# Shaping a minibinder for a Trebonia acetyltransferase

The target is a GNAT family N-acetyltransferase from Trebonia. Its binding site combines an exposed helical surface with a neighboring region of strands and loops bearing aromatic, polar and acidic side chains.

Target sequence: MEDVYPRDVAIRPVAENDRPTVAWLTTQLWGAPEVVVHDDVFHPAELPGFIAERAGRIAGLVTFEVRPGVLEIVTINALNLYQGIGTLLIEAVRAEAKRLGCHEVTLTTTNDNVGALRFYQRRGFRLAALRPGAVDRSRQHKPEIPRTGDFGIPLRDEIDLSCPV

The binder has 65 residues, arranged as an N-terminal loop and three helices.

Starting sequence: QDFFFSSGHFYYKRGHLSPEQKKIYEKLFDAFLDALNEMQKSGPDSEEIQEKLEEINQQLQQLLR

Here is the predicted structure of the unmutated complex.
């Protein structure tokens, strides 16, 4: 039995008792409990978010911050090989942005993350901004950030994407 | 495809693992998720569960370095 399409995937809001789980996942997946992007510091375990679950087991996580008119995805992870988890999380975020009266959903990724760029653009996100050298500047404060990213691509820049609600 | 979507600066190293190391990674990550599920049920204060998470996390980081 190689693959079973998920039928039991549930999306639910992050609750207070999920905070330790989010902190461990953030640390494991991102190397630290905080995320630094566009000169801001976020703590995903303190943010609103959605958890995707399959058979009572976490299958994905999205965390976000809301500003006037804008919902920004801070972290998003589709865990393991579950197909469609990323899409379900994006759909949950879009629905939440609409409920809150936001007009757009935004996110930031890095120049090496070609898979994320493909994933988001296929789902209605467009390139909105480029910050050349932003990762190089972050590395001055966090030398542990590797110089080479996905596919051997030099890791240097931030890219913003945006999707209307 | 061994792929995690990301929207932040932080880097998850991948692509350096041999096929055998990928199998080890997958087993360790499954164990990590199982330990998180146990923590969800038992609460975060269990010293045993915290030690288990730390051990698995260290093995994952060593494999990915």
């Amino acid at each position: 039995m190689e693959d079973v399409y998920p039928r039991d995937v549930a999306i639910r809001p992050v609750a207070e008792n999920d905070r330790p789980t989010v902190a461990w996942l953030t640390t494991q997946l991102w190397g630290a409990p905080e995320v630094v992007v566009h000169d801001d510091v976020f703590h995903p375990a303190e943010l609103p978010g959605f958890i995707a679950e399959r058979a009572g087991r976490i299958a994905g996580l999205v965390t976000f911050e809301v500003r006037p008119g804008v919902l920004e995805i801070v972290t998003i992870n589709a865990l393991n090989l579950y197909q469609g988890i990323g899409t379900l999380l994006i759909e949950a975020v879009r629905a939440e942005a609409k409920r809150l009266g936001c007009h757009e959903v935004t996110l930031t990724t890095t120049n090496d993350n070609v898979g994320a760029l493909r994933f988001y653009q296929r789902r209605g996100f467009r390139l909105a901004a480029l910050r050349p050298g932003a990762v190089d500047r972050s590395r001055q404060h966090k030398p542990e950030i590797p110089r080479t990213g996905d596919f051997g691509i030099p890791l240097r820049d931030e890219i913003d994407l945006s999707c209307p609600v | 495809q061994d792929f995690f979507f990301s929207s932040g600066h932080f880097y998850y190293k991948r692509g350096h693992l041999s096929p055998e190391q990928k199998k080890i990674y997958e087993k360790l990550f499954d164990a990590f998720l199982d330990a998180l599920n146990e923590m969800q049920k038992s609460g975060p204060d269990s010293e045993e569960i915290q030690e288990k998470l730390e051990e698995i996390n260290q093995q994952l980081q060593q494999l990915l370095r």

Every structure and binding outcome here is a model's prediction, and none has been measured in the lab. Each variant mutates the baseline, meaning the best binder so far. Target residues are always identified as such, and all others belong to the binder.

## The N-terminal loop and the helical face

What does F4->M/M39->F/N57->L do? It ranks far worse. In the baseline, loop residue F4 rests on target L29 and L79, while M39 in helix 2 and N57 in helix 3 both meet target W24. The variant cannot be placed reliably, so no single mutation can be blamed.

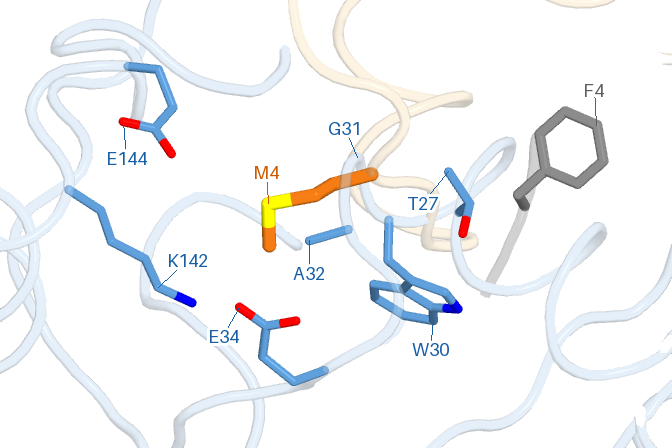
F4->M overlaid on the baseline pose near target W30, E34 and K142, with the old side chain gray, the new one orange and target residues blue. These views use one predicted model apiece and draw its polar contacts as dashes; the text counts only contacts that most of the models share.

How about F3->Y/Y11->F? Predicted affinity decreases sharply. Beforehand, F3 in the loop only grazes target A78, as Y11 in helix 1 does target W30. These faint contacts don't explain why adding one hydroxyl and removing another leaves no dependable pose.

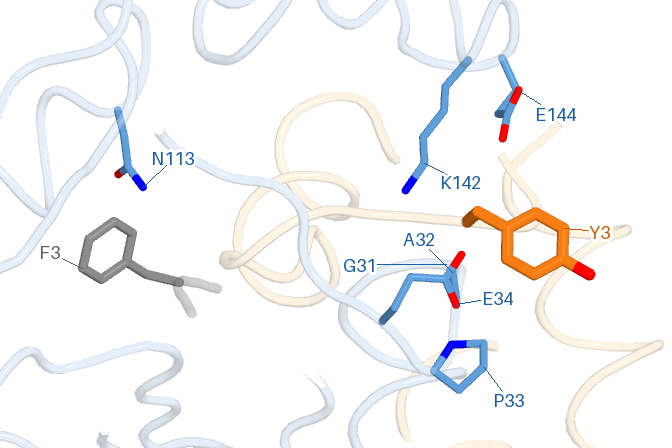
F3->Y overlaid on the baseline pose near target P33, E34 and N113.

Does E54->Q/L60->M matter? The ranking hardly moves. These helix 3 positions still lie against target W24 and Q28, respectively, suggesting that neither contact needs its exact original side chain. The baseline stays.

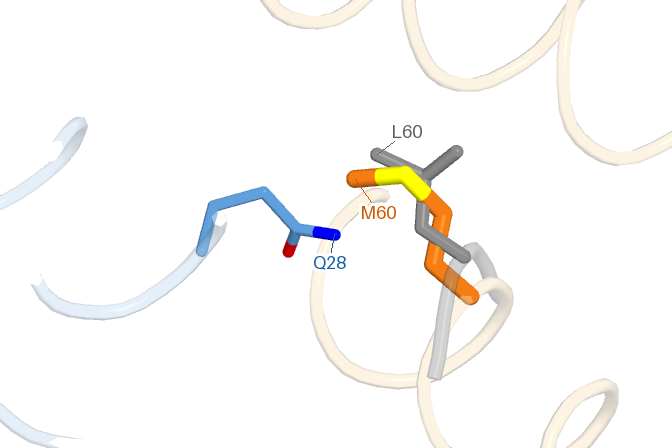
L60->M beside target Q28.

What follows from S7->M/F10->M/E54->D? The variant is predicted to bind much more weakly, and its placement is uncertain. Originally, S7 hydrogen-bonds to the backbone of target V74, F10 leans on target W30 and K142, and E54 touches target W24. Losing the hydroxyl, the ring or some reach could each contribute.

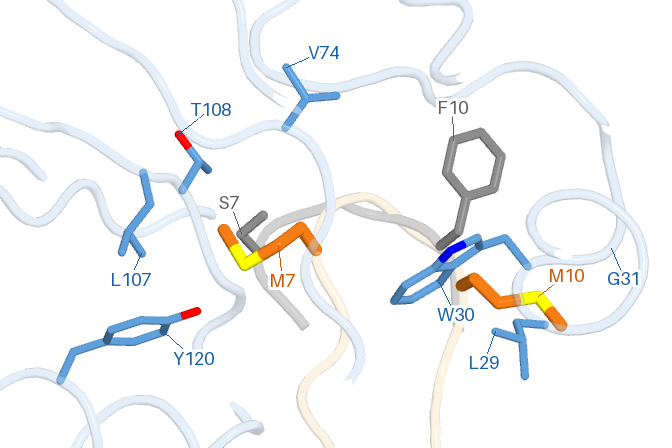
S7->M/F10->M among target W30, V74 and Y120.

And S7->G/R14->K? This ranks far worse, with no reliable pose. R14 in helix 1 has no lasting target contact, so suspicion falls on the loop, where glycine removes the serine hydroxyl and adds flexibility. The two effects aren't separated, though.

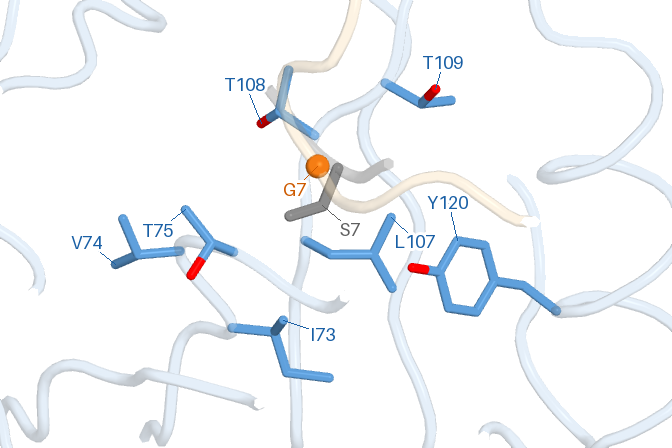
S7->G near target I73, V74 and T108.

How does G8->I/F10->Y/F29->E fare? Predicted affinity decreases greatly, and no clear pose emerges. Isoleucine may crowd the loop where G8 skims target W30, and tyrosine adds polarity nearby. In helix 2, glutamate puts a charge where F29 covers target Q28, L29 and L79, a largely greasy surface.

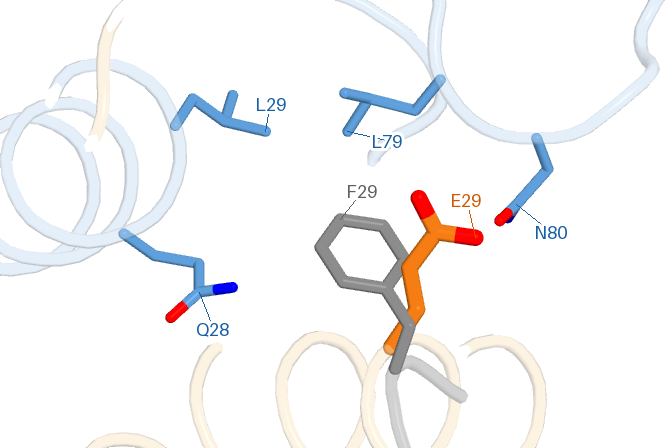
F29->E overlaid on the baseline pose beside target Q28, L29 and L79.

What happens with F4->N/L33->E? Binding is predicted to be far weaker, with the pose unresolved. Both original residues touch target L79, which polar replacements probably suit poorly. L33 also meets target R57, but a possible charge attraction there doesn't rescue the pair.

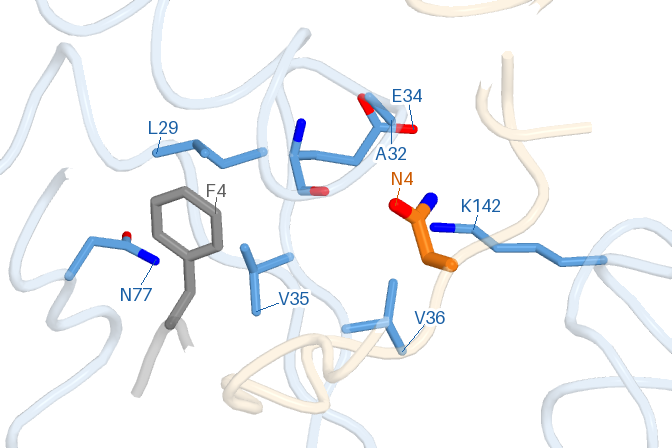
F4->N overlaid on the baseline pose near target L29, V35 and N77.

## Around target R57 and W24

Where does Q1->M/L33->R/L53->V land? It ranks worse. R33 hydrogen-bonds to the backbone of target L79 but sits near target R57, where like charges may repel. V53 keeps target W24 and adds target Q28, while M1 loses the glutamine's glancing contacts. The pose shifts, and S6 and F10 let go of target W30.

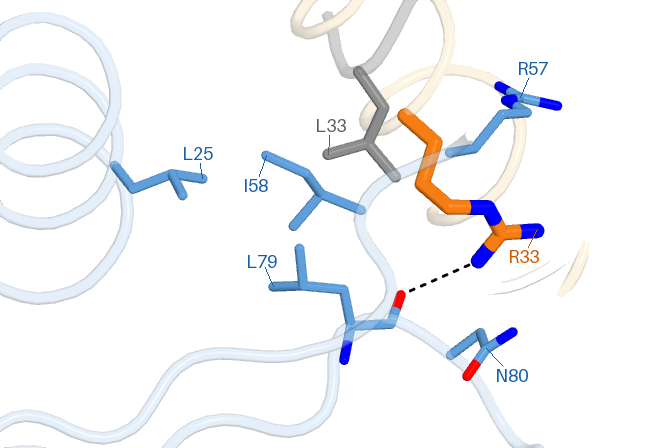
L33->R beside target R57, I58 and L79.

What about H9->R/D30->F? Predicted affinity is essentially unchanged. R9 preserves the histidine's hydrogen bond to the backbone of target V36. Position 30 trades a salt bridge and hydrogen bond with target R57 for nonpolar contact with target L79, perhaps an even exchange. Neither mutation is kept.

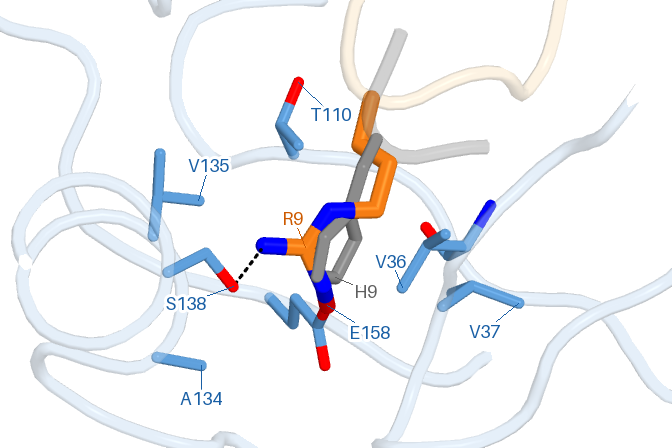
H9->R near target V36, T110 and E158.

What is the effect of L53->F/L60->M? The design ranks far worse and lacks a trustworthy pose. Methionine at 60, facing target Q28, is tolerated in an earlier variant, making F53 the likelier cause. Its ring may fit poorly where leucine meets target W24.

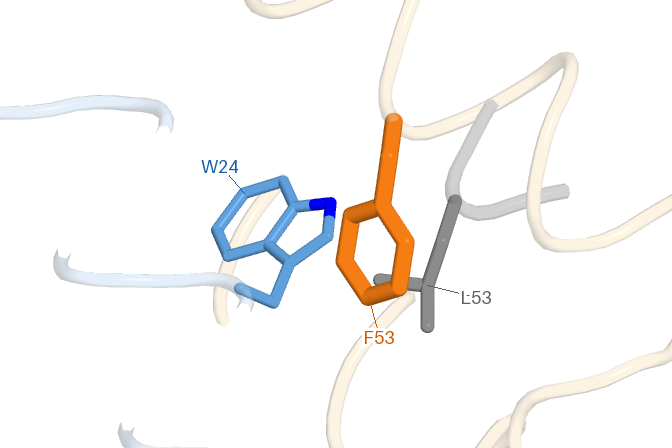
L53->F beside target W24.

## Helix 1 and the patch around target Q28

How does H9->W/Y12->K compare? It is predicted to bind much more tightly and becomes the baseline. As the pose shifts, position 9 moves its hydrogen bond from the backbone of target V36 to that of target W30, and the broad indole spreads across target W30, G31, E144, I145 and P146. Where Y12 only brushes target D150, K12 forms salt bridges with target D112 and D150. Added burial and complementary charge both plausibly help, but their shares are unknown.

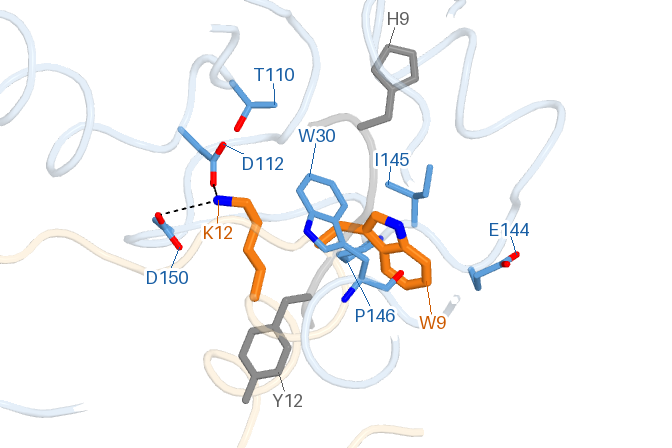
H9->W/Y12->K among target W30, D112, I145 and D150, with the old binder overlaid on the new pose.

What does N57->Q/L60->Y bring? Predicted affinity decreases. Position 57 leaves target W24 and scarcely reaches target Q28, while Y60 loses the leucine's hold on that glutamine. The pose shifts too, suggesting that helix 3 accommodates this larger pair poorly.

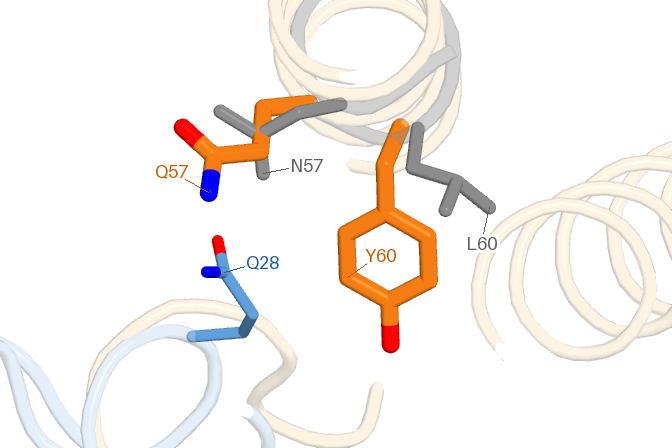
N57->Q/L60->Y near target Q28, with the old binder overlaid on the new pose.

Does Y11->F/F32->W change things? It ranks far worse. F11 still touches target L29 but loses the tyrosine's backbone hydrogen bond to it, and S7 and K13 lose hydrogen bonds too. W32 meets target W24, L25 and Q28 just as F32 does, so local contacts don't fully explain so large a drop.

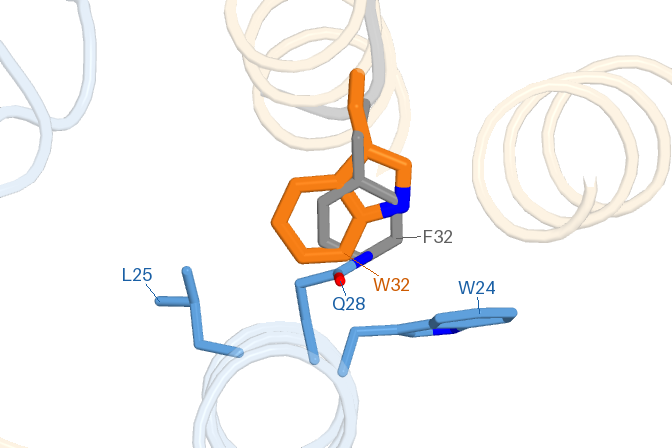
F32->W against target W24, L25 and Q28.

What comes of K12->G/F32->M/L53->F? Predicted binding is far weaker, with no settled pose. Glycine cannot form the salt bridges to target D112 and D150 and may destabilize helix 1. The other mutations reshape the contact with target W24, removing one ring and introducing the already suspect F53.

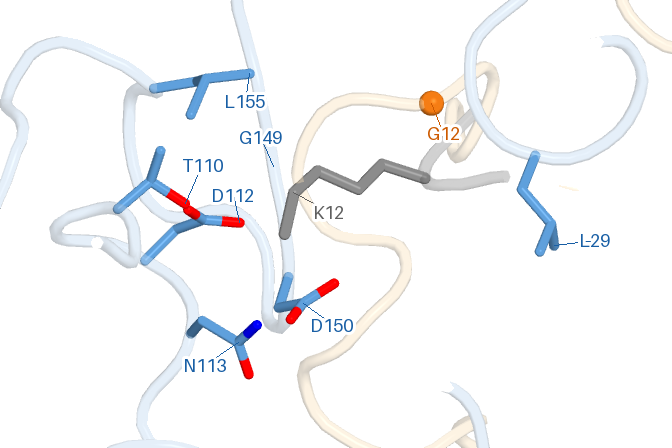
K12->G overlaid on the baseline pose near target D112, D150 and L155.

And Y11->F/F32->L/Q50->R? This variant ranks worse. F11 keeps both interactions with target L29 this time, but L32 retains only target Q28, giving up target W24 and L25. R50 loses a marginal contact with target W24. Reduced coverage at 32 is a plausible cause, although every variant containing F11 also ranks worse.

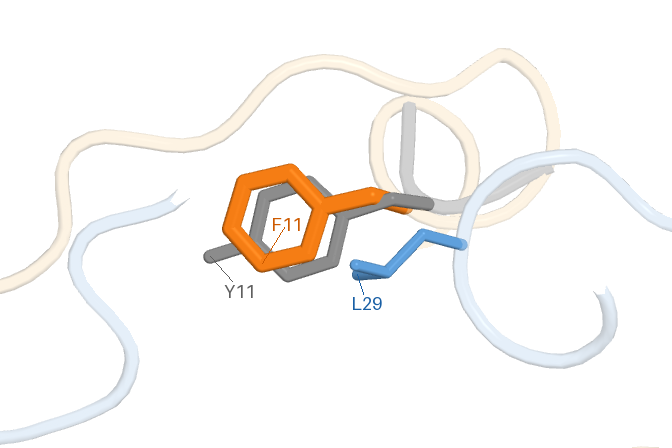
Y11->F beside target L29.

## The loop's contacts with the target strands

What does F5->I/S6->E/N57->S do? Predicted affinity increases, and all three mutations join the baseline. Whereas F5 only skims target G115, I5 nestles among target I76, A78, F119 and Y120, a hydrophobic setting suited to isoleucine. S6 contacts just target N77, but the longer E6 also hydrogen-bonds with target T109, N113 and Y120 and pairs backbones with target I76. S57 exchanges contact with target W24 for a hydrogen bond to target Q28. Together, these gains appear to outweigh the contacts that S7 loses.

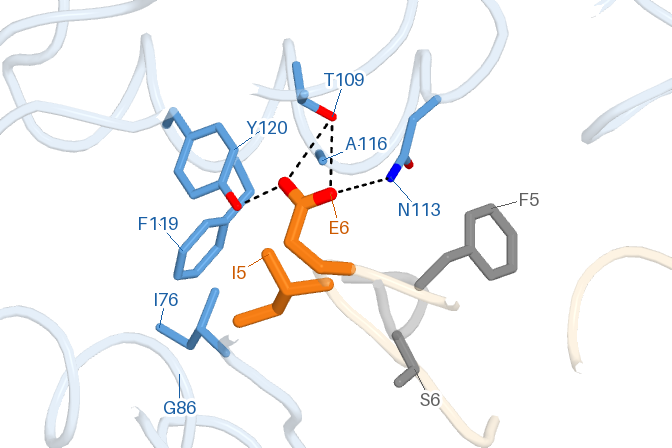
F5->I/S6->E among target I76, T109, N113, F119 and Y120.

How does Q1->S/F4->Y/L60->M perform? It ranks about the same and isn't kept. Position 1 releases target L81, position 4 slips off target L79, and M60 maintains contact with target Q28. The two lost contacts seem dispensable in this baseline.

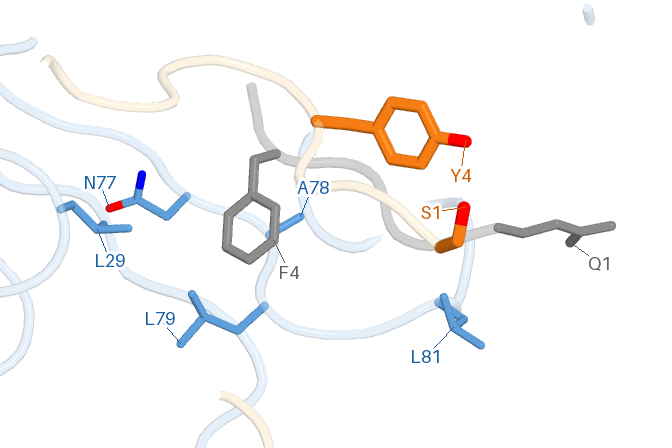
Q1->S/F4->Y near target N77, A78, L79 and L81.

What about F4->Y/Q61->N? Predicted affinity holds roughly steady, and the baseline stays. Position 4 moves from target L79 to target G115 and pairs backbones with target A116. In helix 3, N61 hydrogen-bonds to target Q28, whereas Q61 has no steady partner. New hydrogen bonds evidently don't guarantee a better ranking.

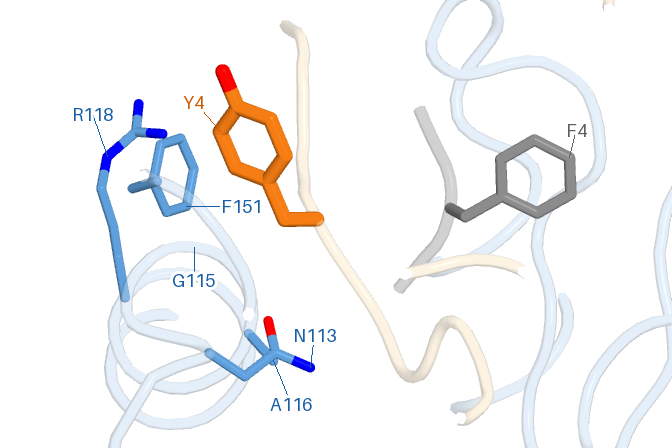
F4->Y near target G115, A116 and R118, with the old binder overlaid on the new pose.

## The interface as a whole

The best design carries H9->W/Y12->K and F5->I/S6->E/N57->S. It ranks far better than the start, and its interface is predicted with confidence.

Final sequence: QDFFIESGWFYKKRGHLSPEQKKIYEKLFDAFLDALNEMQKSGPDSEEIQEKLEEISQQLQQLLR

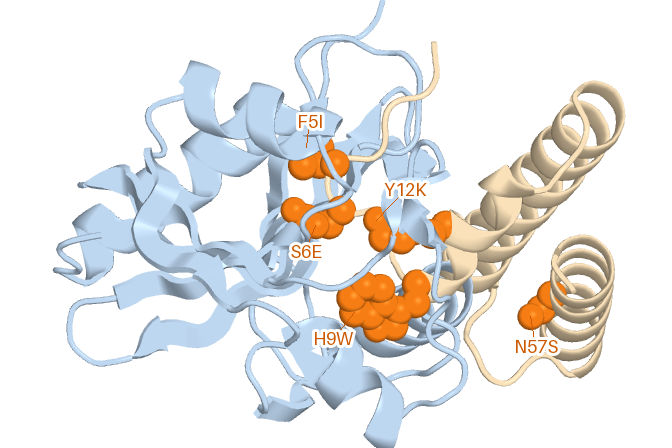
The final complex, with the target pale blue, the binder pale orange and side chains that differ from the start as orange spheres.

In helix 1, the predictions favor a large aromatic at 9, against target W30 and I145, together with a positive charge at 12 for target D112 and D150. F10 and Y11 add backbone hydrogen bonds to target L29. In the loop, they favor a branched hydrophobe at 5 near target F119, paired with a long hydrogen-bond acceptor at 6 reaching target T109, N113 and Y120.

Along the other helices, the favored design keeps nonpolar F29, F32, L36, M39 and L53 around the target helix bearing W24, with L33 on target L79. A small polar residue at 57 and leucine or methionine at 60 suit target Q28.

Because the mutations come in groups, the warnings are inferences. The predictions argue against charges at 29 or 33, extra bulk at 53 or 60, glycine at 7 or 12, and replacing F10, Y11 or F32.